# Substitutions in a minibinder against an archaeal PIN domain protein

Target, a PIN domain-containing protein from a Candidatus Woesearchaeota archaeon: MNYFFDTYALIELIEGNEQYKKYFSETVITLRDNLAEMYYFLLKTYGEKKALFYCEKFSRIVVDFPLSAISKAMLFRYANKKKKLSYIDSFGYTYALEHDLAFVTGDRAFKGMKNVEIVR

Starting binder, 86 residues: MKLDKYGYFVKIVPMEEDGKKEYLLFLKDPDGNDFFVIAKIDGNKVSVTIDGEDESYEVELEAKDFEEAMEKIEEAVEEVLEEIKQ

The predicted pose of the binder on its target:
Amino acid sequence: MNYFFDTYALIELIEGNEQYKKYFSETVITLRDNLAEMYYFLLKTYGEKKALFYCEKFSRIVVDFPLSAISKAMLFRYANKKKKLSYIDSFGYTYALEHDLAFVTGDRAFKGMKNVEIVR
Amino acid sequence: MKLDKYGYFVKIVPMEEDGKKEYLLFLKDPDGNDFFVIAKIDGNKVSVTIDGEDESYEVELEAKDFEEAMEKIEEAVEEVLEEIKQ
């Protein structure tokens, strides 16, 4: 099974949340913007050395988000504007949906949406 | 799997024009130390890098196919991580 990890999922994996052990043998991808969010969180929480270490390694699982996919992502965000989804999560979720990936997140705003696994 | 006690995940190599594959694992040892394994598979040649925060280990391997490569990568990683504990 192929999975998309949002920023929350990446951080929980790094912090050793045991609920994420089930993903350790699976194929995982993310977007550059998710990595940027992760870097900023790690920088604030653990300092630059750790932020650089994880960001450099996880850059290897980053996939390109094509410009042609922007309209679908932003239409999704607009259709769900009451949920106040971030741009980054809208990019990630619509990418995952289009590529038949499971979108892994801790954000309950995605509850009930297709291809979502909420893991806290 | 030999690495079950460490935890890991697999990245399938994104497209490269020459068919090379890159394989990324994230591992936690029992003491909570984090390691990344980067395995590059180019034909029968397998290059394995095992990166911790402060140390890096490199192993070169040969394998006849992908399945054998994966077995050898796991064996090499386990051997290196066990030696670190010494």

The site combined hydrophobic target residues (L13, I14, F24, V28, F53, Y54, F58) with basic ones (K49, K50, K57, R60). The binder met it with four strands and a loop, its first strand making backbone hydrogen bonds with target S25 to T27. All structures and outcomes here were computed, and none was measured.

Each round modified the current lead, initially the starting binder, and was compared with it. Substitutions always refer to the binder.

## Round 1: D34L and F36W

Binder D34 hydrogen-bonded to target Y54, and F36 lay against target F53, Y54, K57 and F58. The double substitution ranked far worse and was dropped. The model could not place the binder reliably. Losing the hydrogen bond or crowding the aromatic patch with tryptophan might each have been responsible.

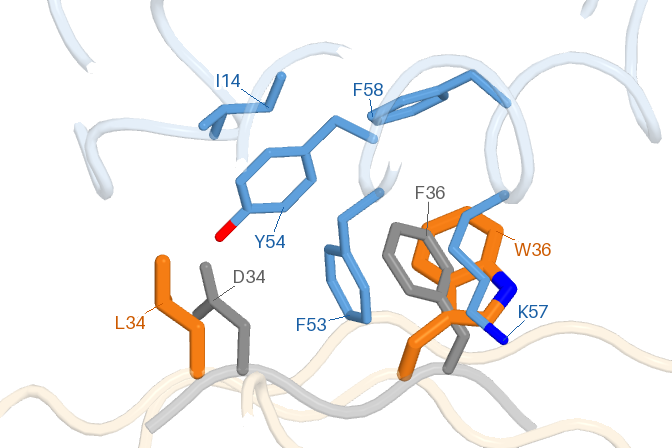
F36W and D34L near target I14, F53, Y54, K57 and F58, with old side chains gray, new ones orange and target residues blue. The close-ups each come from a single predicted structure, whose polar contacts are dashed; the discussion ignores those that don't recur across predictions.

## Round 2: Y8F

Binder Y8 rested on target F24 and S25, with a backbone hydrogen bond to S25. With phenylalanine, the modelled interaction got stronger, and this became the current lead.

The pose shifted. F8 now met target L13 and K21, binder G7 made a backbone hydrogen bond to K21, and V10 replaced F9 against L13. Removing the hydroxyl probably let the ring settle into more hydrophobic surroundings.

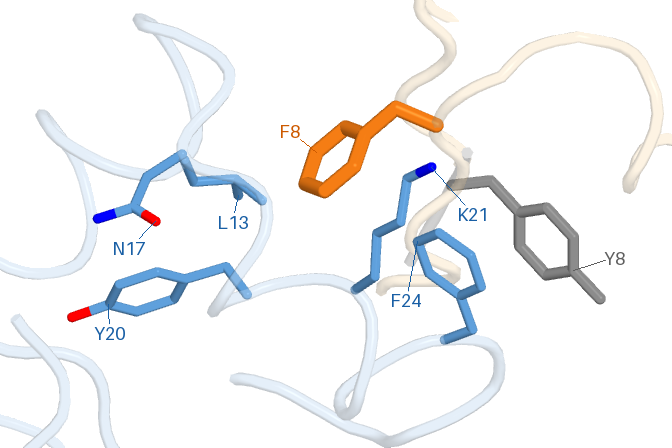
Y8F near target L13, N17, Y20, K21 and F24, with the old binder superposed on the new pose.

## Round 3: I12L

Binder I12, in the first strand, touched target V28. Leucine left the ranking essentially unchanged and was not kept. L12 found no consistent partner and F8 lost target L13, so neither contact seemed decisive at this stage.

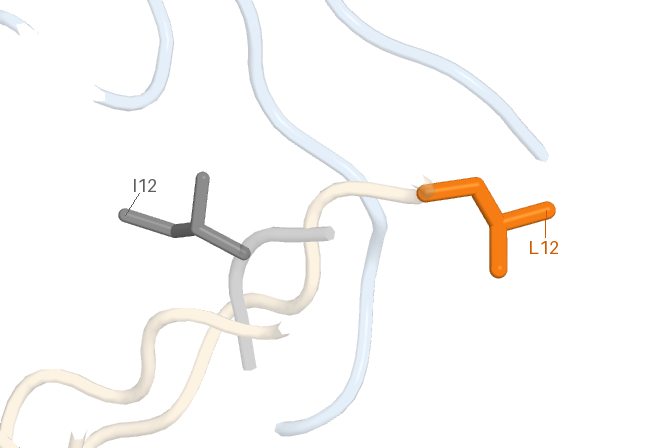
I12L, with the old binder superposed on the new pose and no target residue near enough to draw.

## Round 4: G7D, E22Q and D51K

Binder G7 had its backbone bond to target K21, while E22 and D51 formed salt bridges with target R60 and K57. The variant was far less likely to bind, by the model, and was discarded. No dependable pose emerged. Removing both bridges and putting lysine opposite K57 plausibly hurt, though G7D could also have contributed.

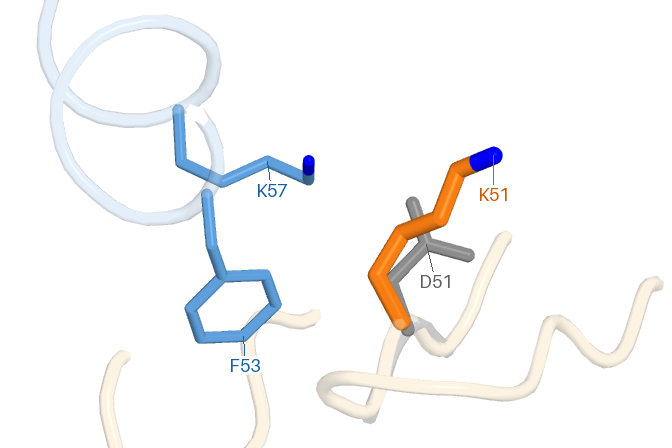
D51K beside target F53 and K57.

## Round 5: K11Y and F36M

Binder K11 touched target S25, and F36 sat among target F53, Y54, K57 and F58. This pair ranked worse, so the current lead stood.

Y11 added target F24 and M36 kept the same neighbors, but binder G7 lost its bond to K21 and F8 lost L13. Flexible methionine may have filled the aromatic patch less well than a ring, although its effect was not isolated.

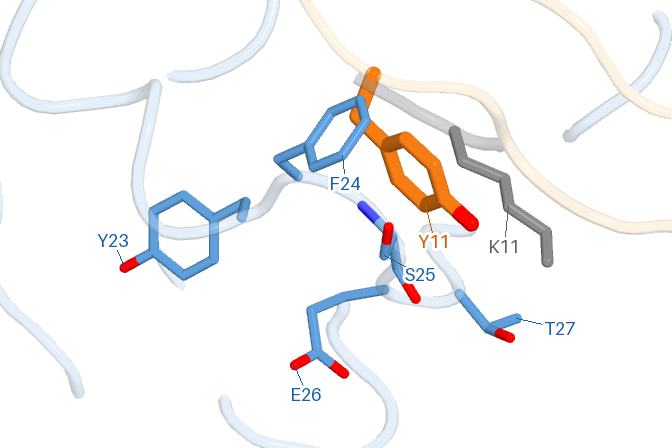
K11Y beside target Y23, F24, S25, E26 and T27.

## Round 6: D51S and D54K

Binder D51, in the fourth strand, formed a salt bridge with target K57, and loop residue D54 formed one with target K49. The modelled interaction got weaker, and neither substitution was retained.

S51 only grazed target F53 and K57, and K54 had no lasting contact. Removing acids and adding a lysine probably spoiled the charge match with this basic helix.

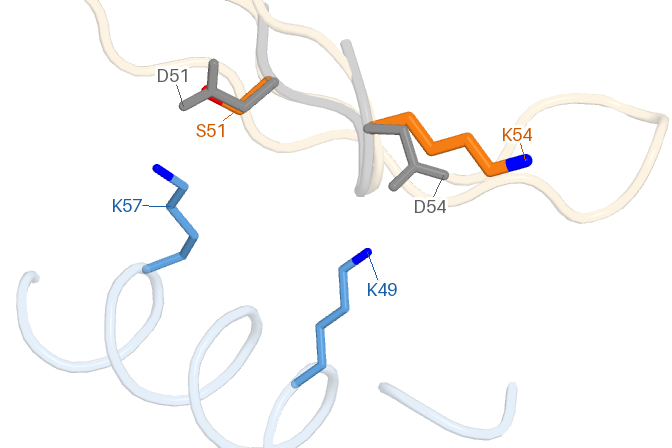
D51S and D54K with target K49 and K57.

## Round 7: E22R and K28R

In the second strand, binder E22 paired with target R60, while K28 hydrogen-bonded to the backbone of target I14 and touched G16. The two arginines were predicted to destabilize the complex greatly and were rejected. The binder's placement became uncertain. R22 might have repelled R60, or the bulkier R28 might have fitted poorly against the target backbone.

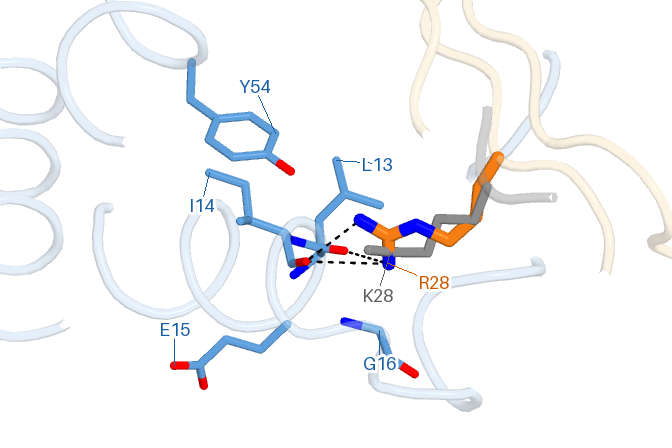
K28R near target L13, I14, E15, G16 and Y54.

## Round 8: P14L and G52T

Binder P14, in the first strand, only brushed target R60, as loop residue G52 did target F53. The variant ranked better and took over as the current lead.

L14 lay against R60, T52 remained marginal, and binder K28 gained target E15. Among the lost contacts was the E22 salt bridge, evidently dispensable here. Leucine may have helped by covering arginine's aliphatic stem and suiting a strand better than proline, but it was never tested alone.

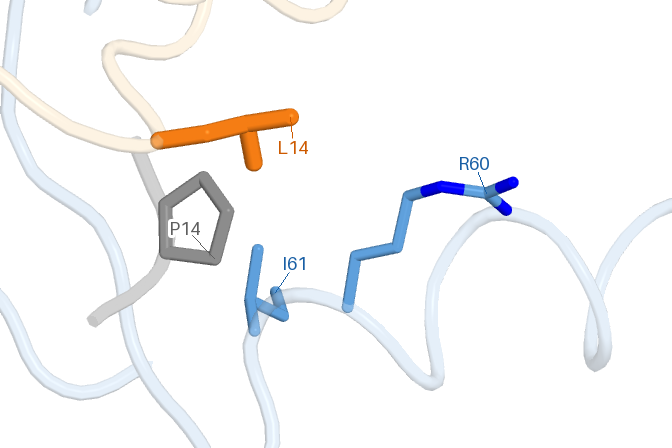
P14L beside target R60 and I61.

## Round 9: I38L and E53K

Binder I38, in the third strand, touched target R60. Binder E53 lay against target K50 and F53, forming a salt bridge with K50. The modelled interaction became much weaker, and the pair was set aside.

L38 still met R60, but K53 scarcely reached target K49 and F53, and binder I12 and L24 lost target V28 and F58. Repulsion between K53 and the target's lysines was a plausible cause, with a contribution from I38L possible.

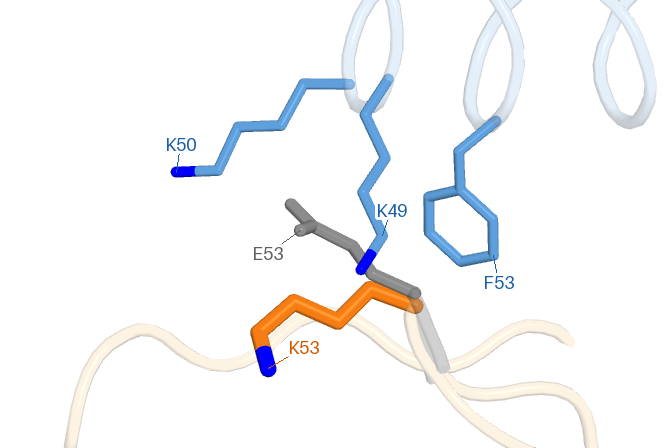
E53K facing target K49, K50 and F53.

## Round 10: V10I and K28L

Binder V10 touched target L13. K28 hydrogen-bonded to the backbone of target I14 and lay against E15 and G16. Together the substitutions were predicted to stabilize the complex, and both entered the current lead.

I10 reached target Y23 and F24 as well as L13, while L28 kept only E15. Target K50 switched its salt bridge from binder E53 to D34. Isoleucine's extra carbon may have filled hydrophobic space well enough to outweigh the lost hydrogen bond.

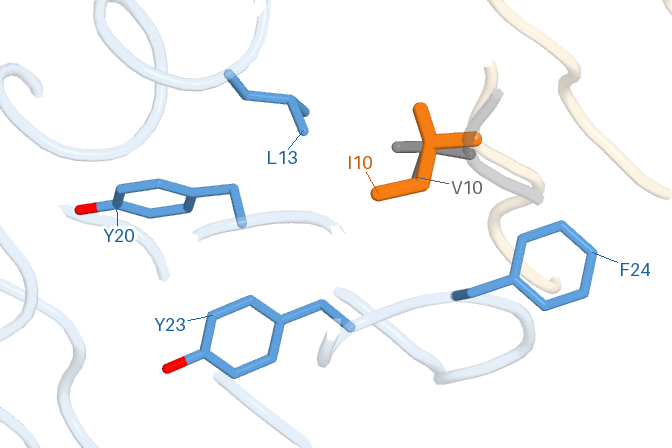
V10I among target L13, Y20, Y23 and F24.

## Round 11: G7P, L28K and E53V

Binder G7 by now had no regular target partner, L28 touched target E15, and E53 rested on target K50 and F53 without a salt bridge. This combination was more likely to bind, by the model, and became the current lead.

P7 made a backbone hydrogen bond to target K21, and the restored K28 regained the I14 backbone and G16. V53 met target K49, K50 and F53, while binder D34 lost its bridge to K50. Proline may have steadied its loop, and valine could cover the lysine stems without adding positive charge. Their shares of the gain could not be separated from that of K28.

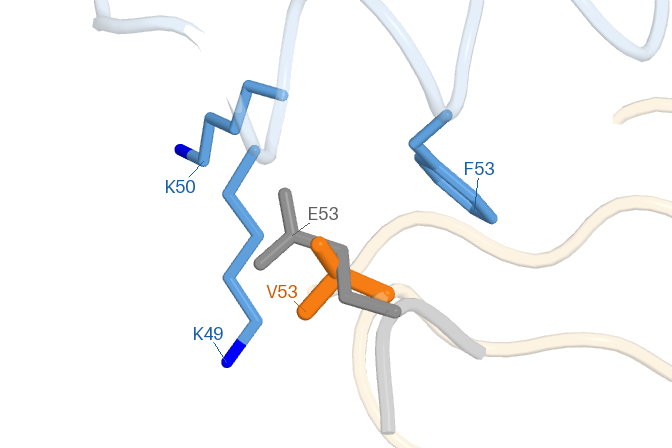
E53V against target K49, K50 and F53.

## Round 12: F26Y

Binder F26, in the second strand, lay against target I14 and Y54. Tyrosine ranked far worse and was not adopted.

Y26 kept both neighbors and added a hydrogen bond to the I14 backbone, so the contacts alone did not explain the drop. Burying the hydroxyl may have cost more than the bond returned.

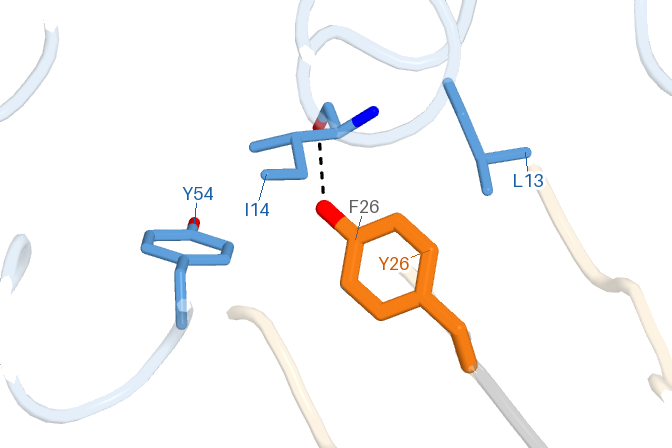
F26Y near target L13, I14 and Y54.

## Round 13: F8L and K11E

Binder F8 touched target L13, G16 and K21. K11 lay against target F24 and S25, hydrogen-bonding to S25 through both backbone and side chain. By the model, binding became much less likely, and the current lead was kept.

L8 lost steady hold of the target, whereas E11 retained the S25 bonds. Binder M1 and K28 also lost target F24 and E15. Leucine was probably too small to replace the ring, though the charge reversal might have mattered too.

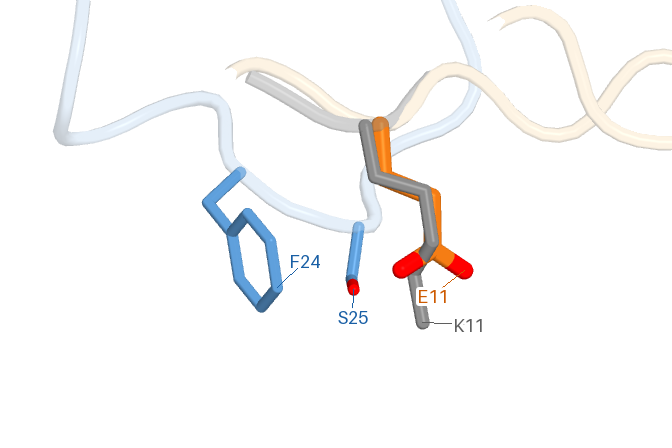
K11E beside target F24 and S25.

## Round 14: I12L, F26Y and F35Y

Binder I12 touched target V28, F26 touched target I14 and Y54, and F35 had no persistent target contact. The three substitutions were predicted to destabilize the complex and were not carried forward.

L12 kept V28, Y26 again bonded to the I14 backbone, and Y35 stayed out of the interface. F26Y was the likeliest cause, given round 12, but the contacts did not show why this loss was smaller.

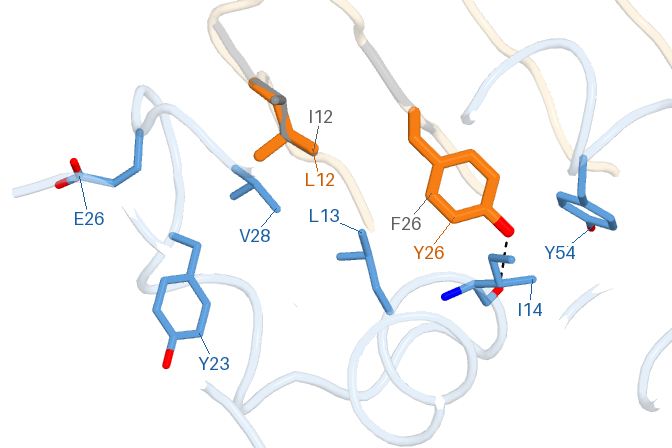
F26Y and I12L with target L13, I14, Y23, E26, V28 and Y54.

## Round 15: F9I and F36M

Binder F9 rested on target F24, and F36 occupied the patch of target F53, Y54, K57 and F58. The resulting design ranked far worse and was abandoned.

I9 made only glancing contact with target K21 and F24, while M36 again kept its neighbors. Both changes removed a ring from an aromatic partner, which probably reduced close packing.

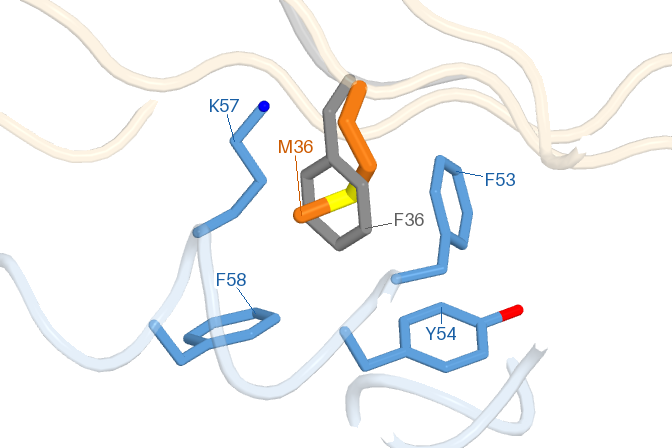
F36M among target F53, Y54, K57 and F58.

## Round 16: I12Y, D34V and I38E

Binder I12 touched target V28, D34 hydrogen-bonded to target Y54, and I38 lay against target R60. The modelled interaction weakened sharply, leaving the current lead in place.

Y12 added target L13 and E38 formed a salt bridge with R60, but V34 could not hydrogen-bond to Y54. Binder K11 lost a bond to target S25, L24 lost F58, and K28 lost E15. The new contacts apparently failed to offset these losses.

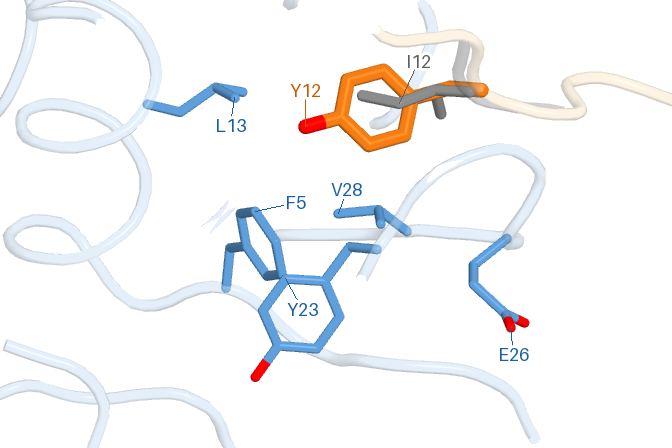
I12Y near target F5, L13, Y23, E26 and V28.

## Round 17: K11D and F26M

Binder K11 touched target F24 and hydrogen-bonded to S25, while F26 met target I14 and Y54. This variant ranked far worse and was not kept.

D11 still bonded to S25 but lost F24. M26 traded both partners for target L13, and binder L24 lost target F58. Methionine probably could not fill the ring's place, though the shorter, acidic D11 may have shared responsibility.

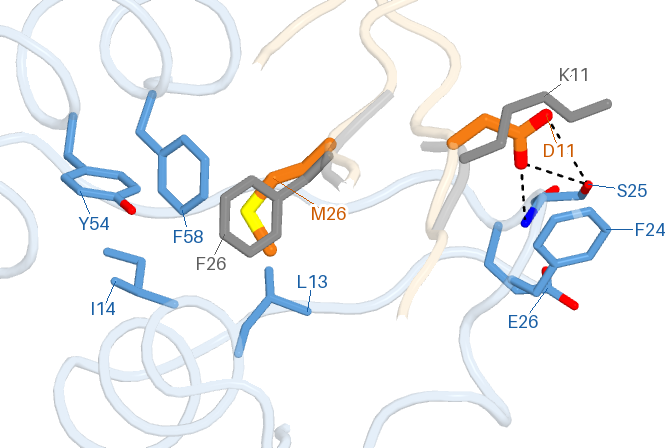
K11D and F26M with target L13, I14, F24, S25, E26, Y54 and F58.

## The resulting design

The best design came from round 11 and carried G7P, Y8F, V10I, P14L, G52T and E53V. It ranked far better than the start, with a confidently predicted interface.

Final binder: MKLDKYPFFIKIVLMEEDGKKEYLLFLKDPDGNDFFVIAKIDGNKVSVTIDTVDESYEVELEAKDFEEAMEKIEEAVEEVLEEIKQ

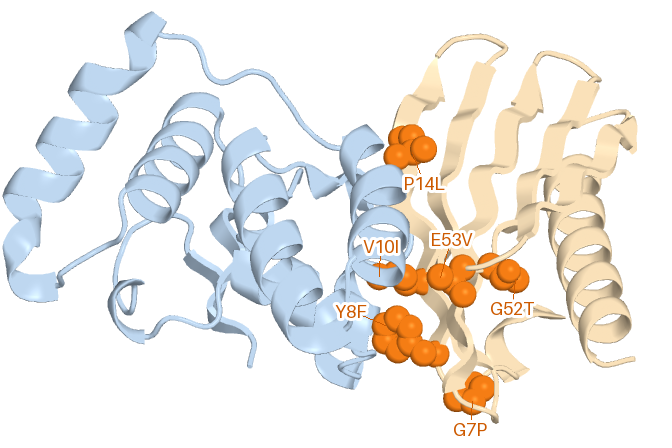
The final complex, with the target pale blue, the binder pale orange and side chains that differ from the start as orange spheres.

## What the predictions favored for this target

The predictions favored a hydrophobic center. Single substitutions gave the clearest evidence: phenylalanine outranked tyrosine at binder position 8, by target L13 and K21, and at position 26, by target I14 and Y54. Combined substitutions also supported binder F9 against target F24, I10 against L13, Y23 and F24, and F36 against F53, Y54 and F58.

Hydrogen bonds surrounded this center. In the best design, binder P7, K11 and V13 made backbone bonds with target K21, S25 and E26, K28 reached the target I14 backbone, and D34 bonded to target Y54. Every variant replacing K11 or D34 ranked lower, though always alongside other changes.

Along the basic helix, the model favored acids at binder positions 51 and 54, opposite target K57 and K49, and aliphatic side chains at 14, 38 and 53, against target R60, K49 and K50.

The predictions argued against positive charges facing that helix, hydroxyls on the rings at 8 and 26, and aliphatic replacements for the interface phenylalanines. An added hydrogen bond or salt bridge did not by itself ensure stronger predicted binding.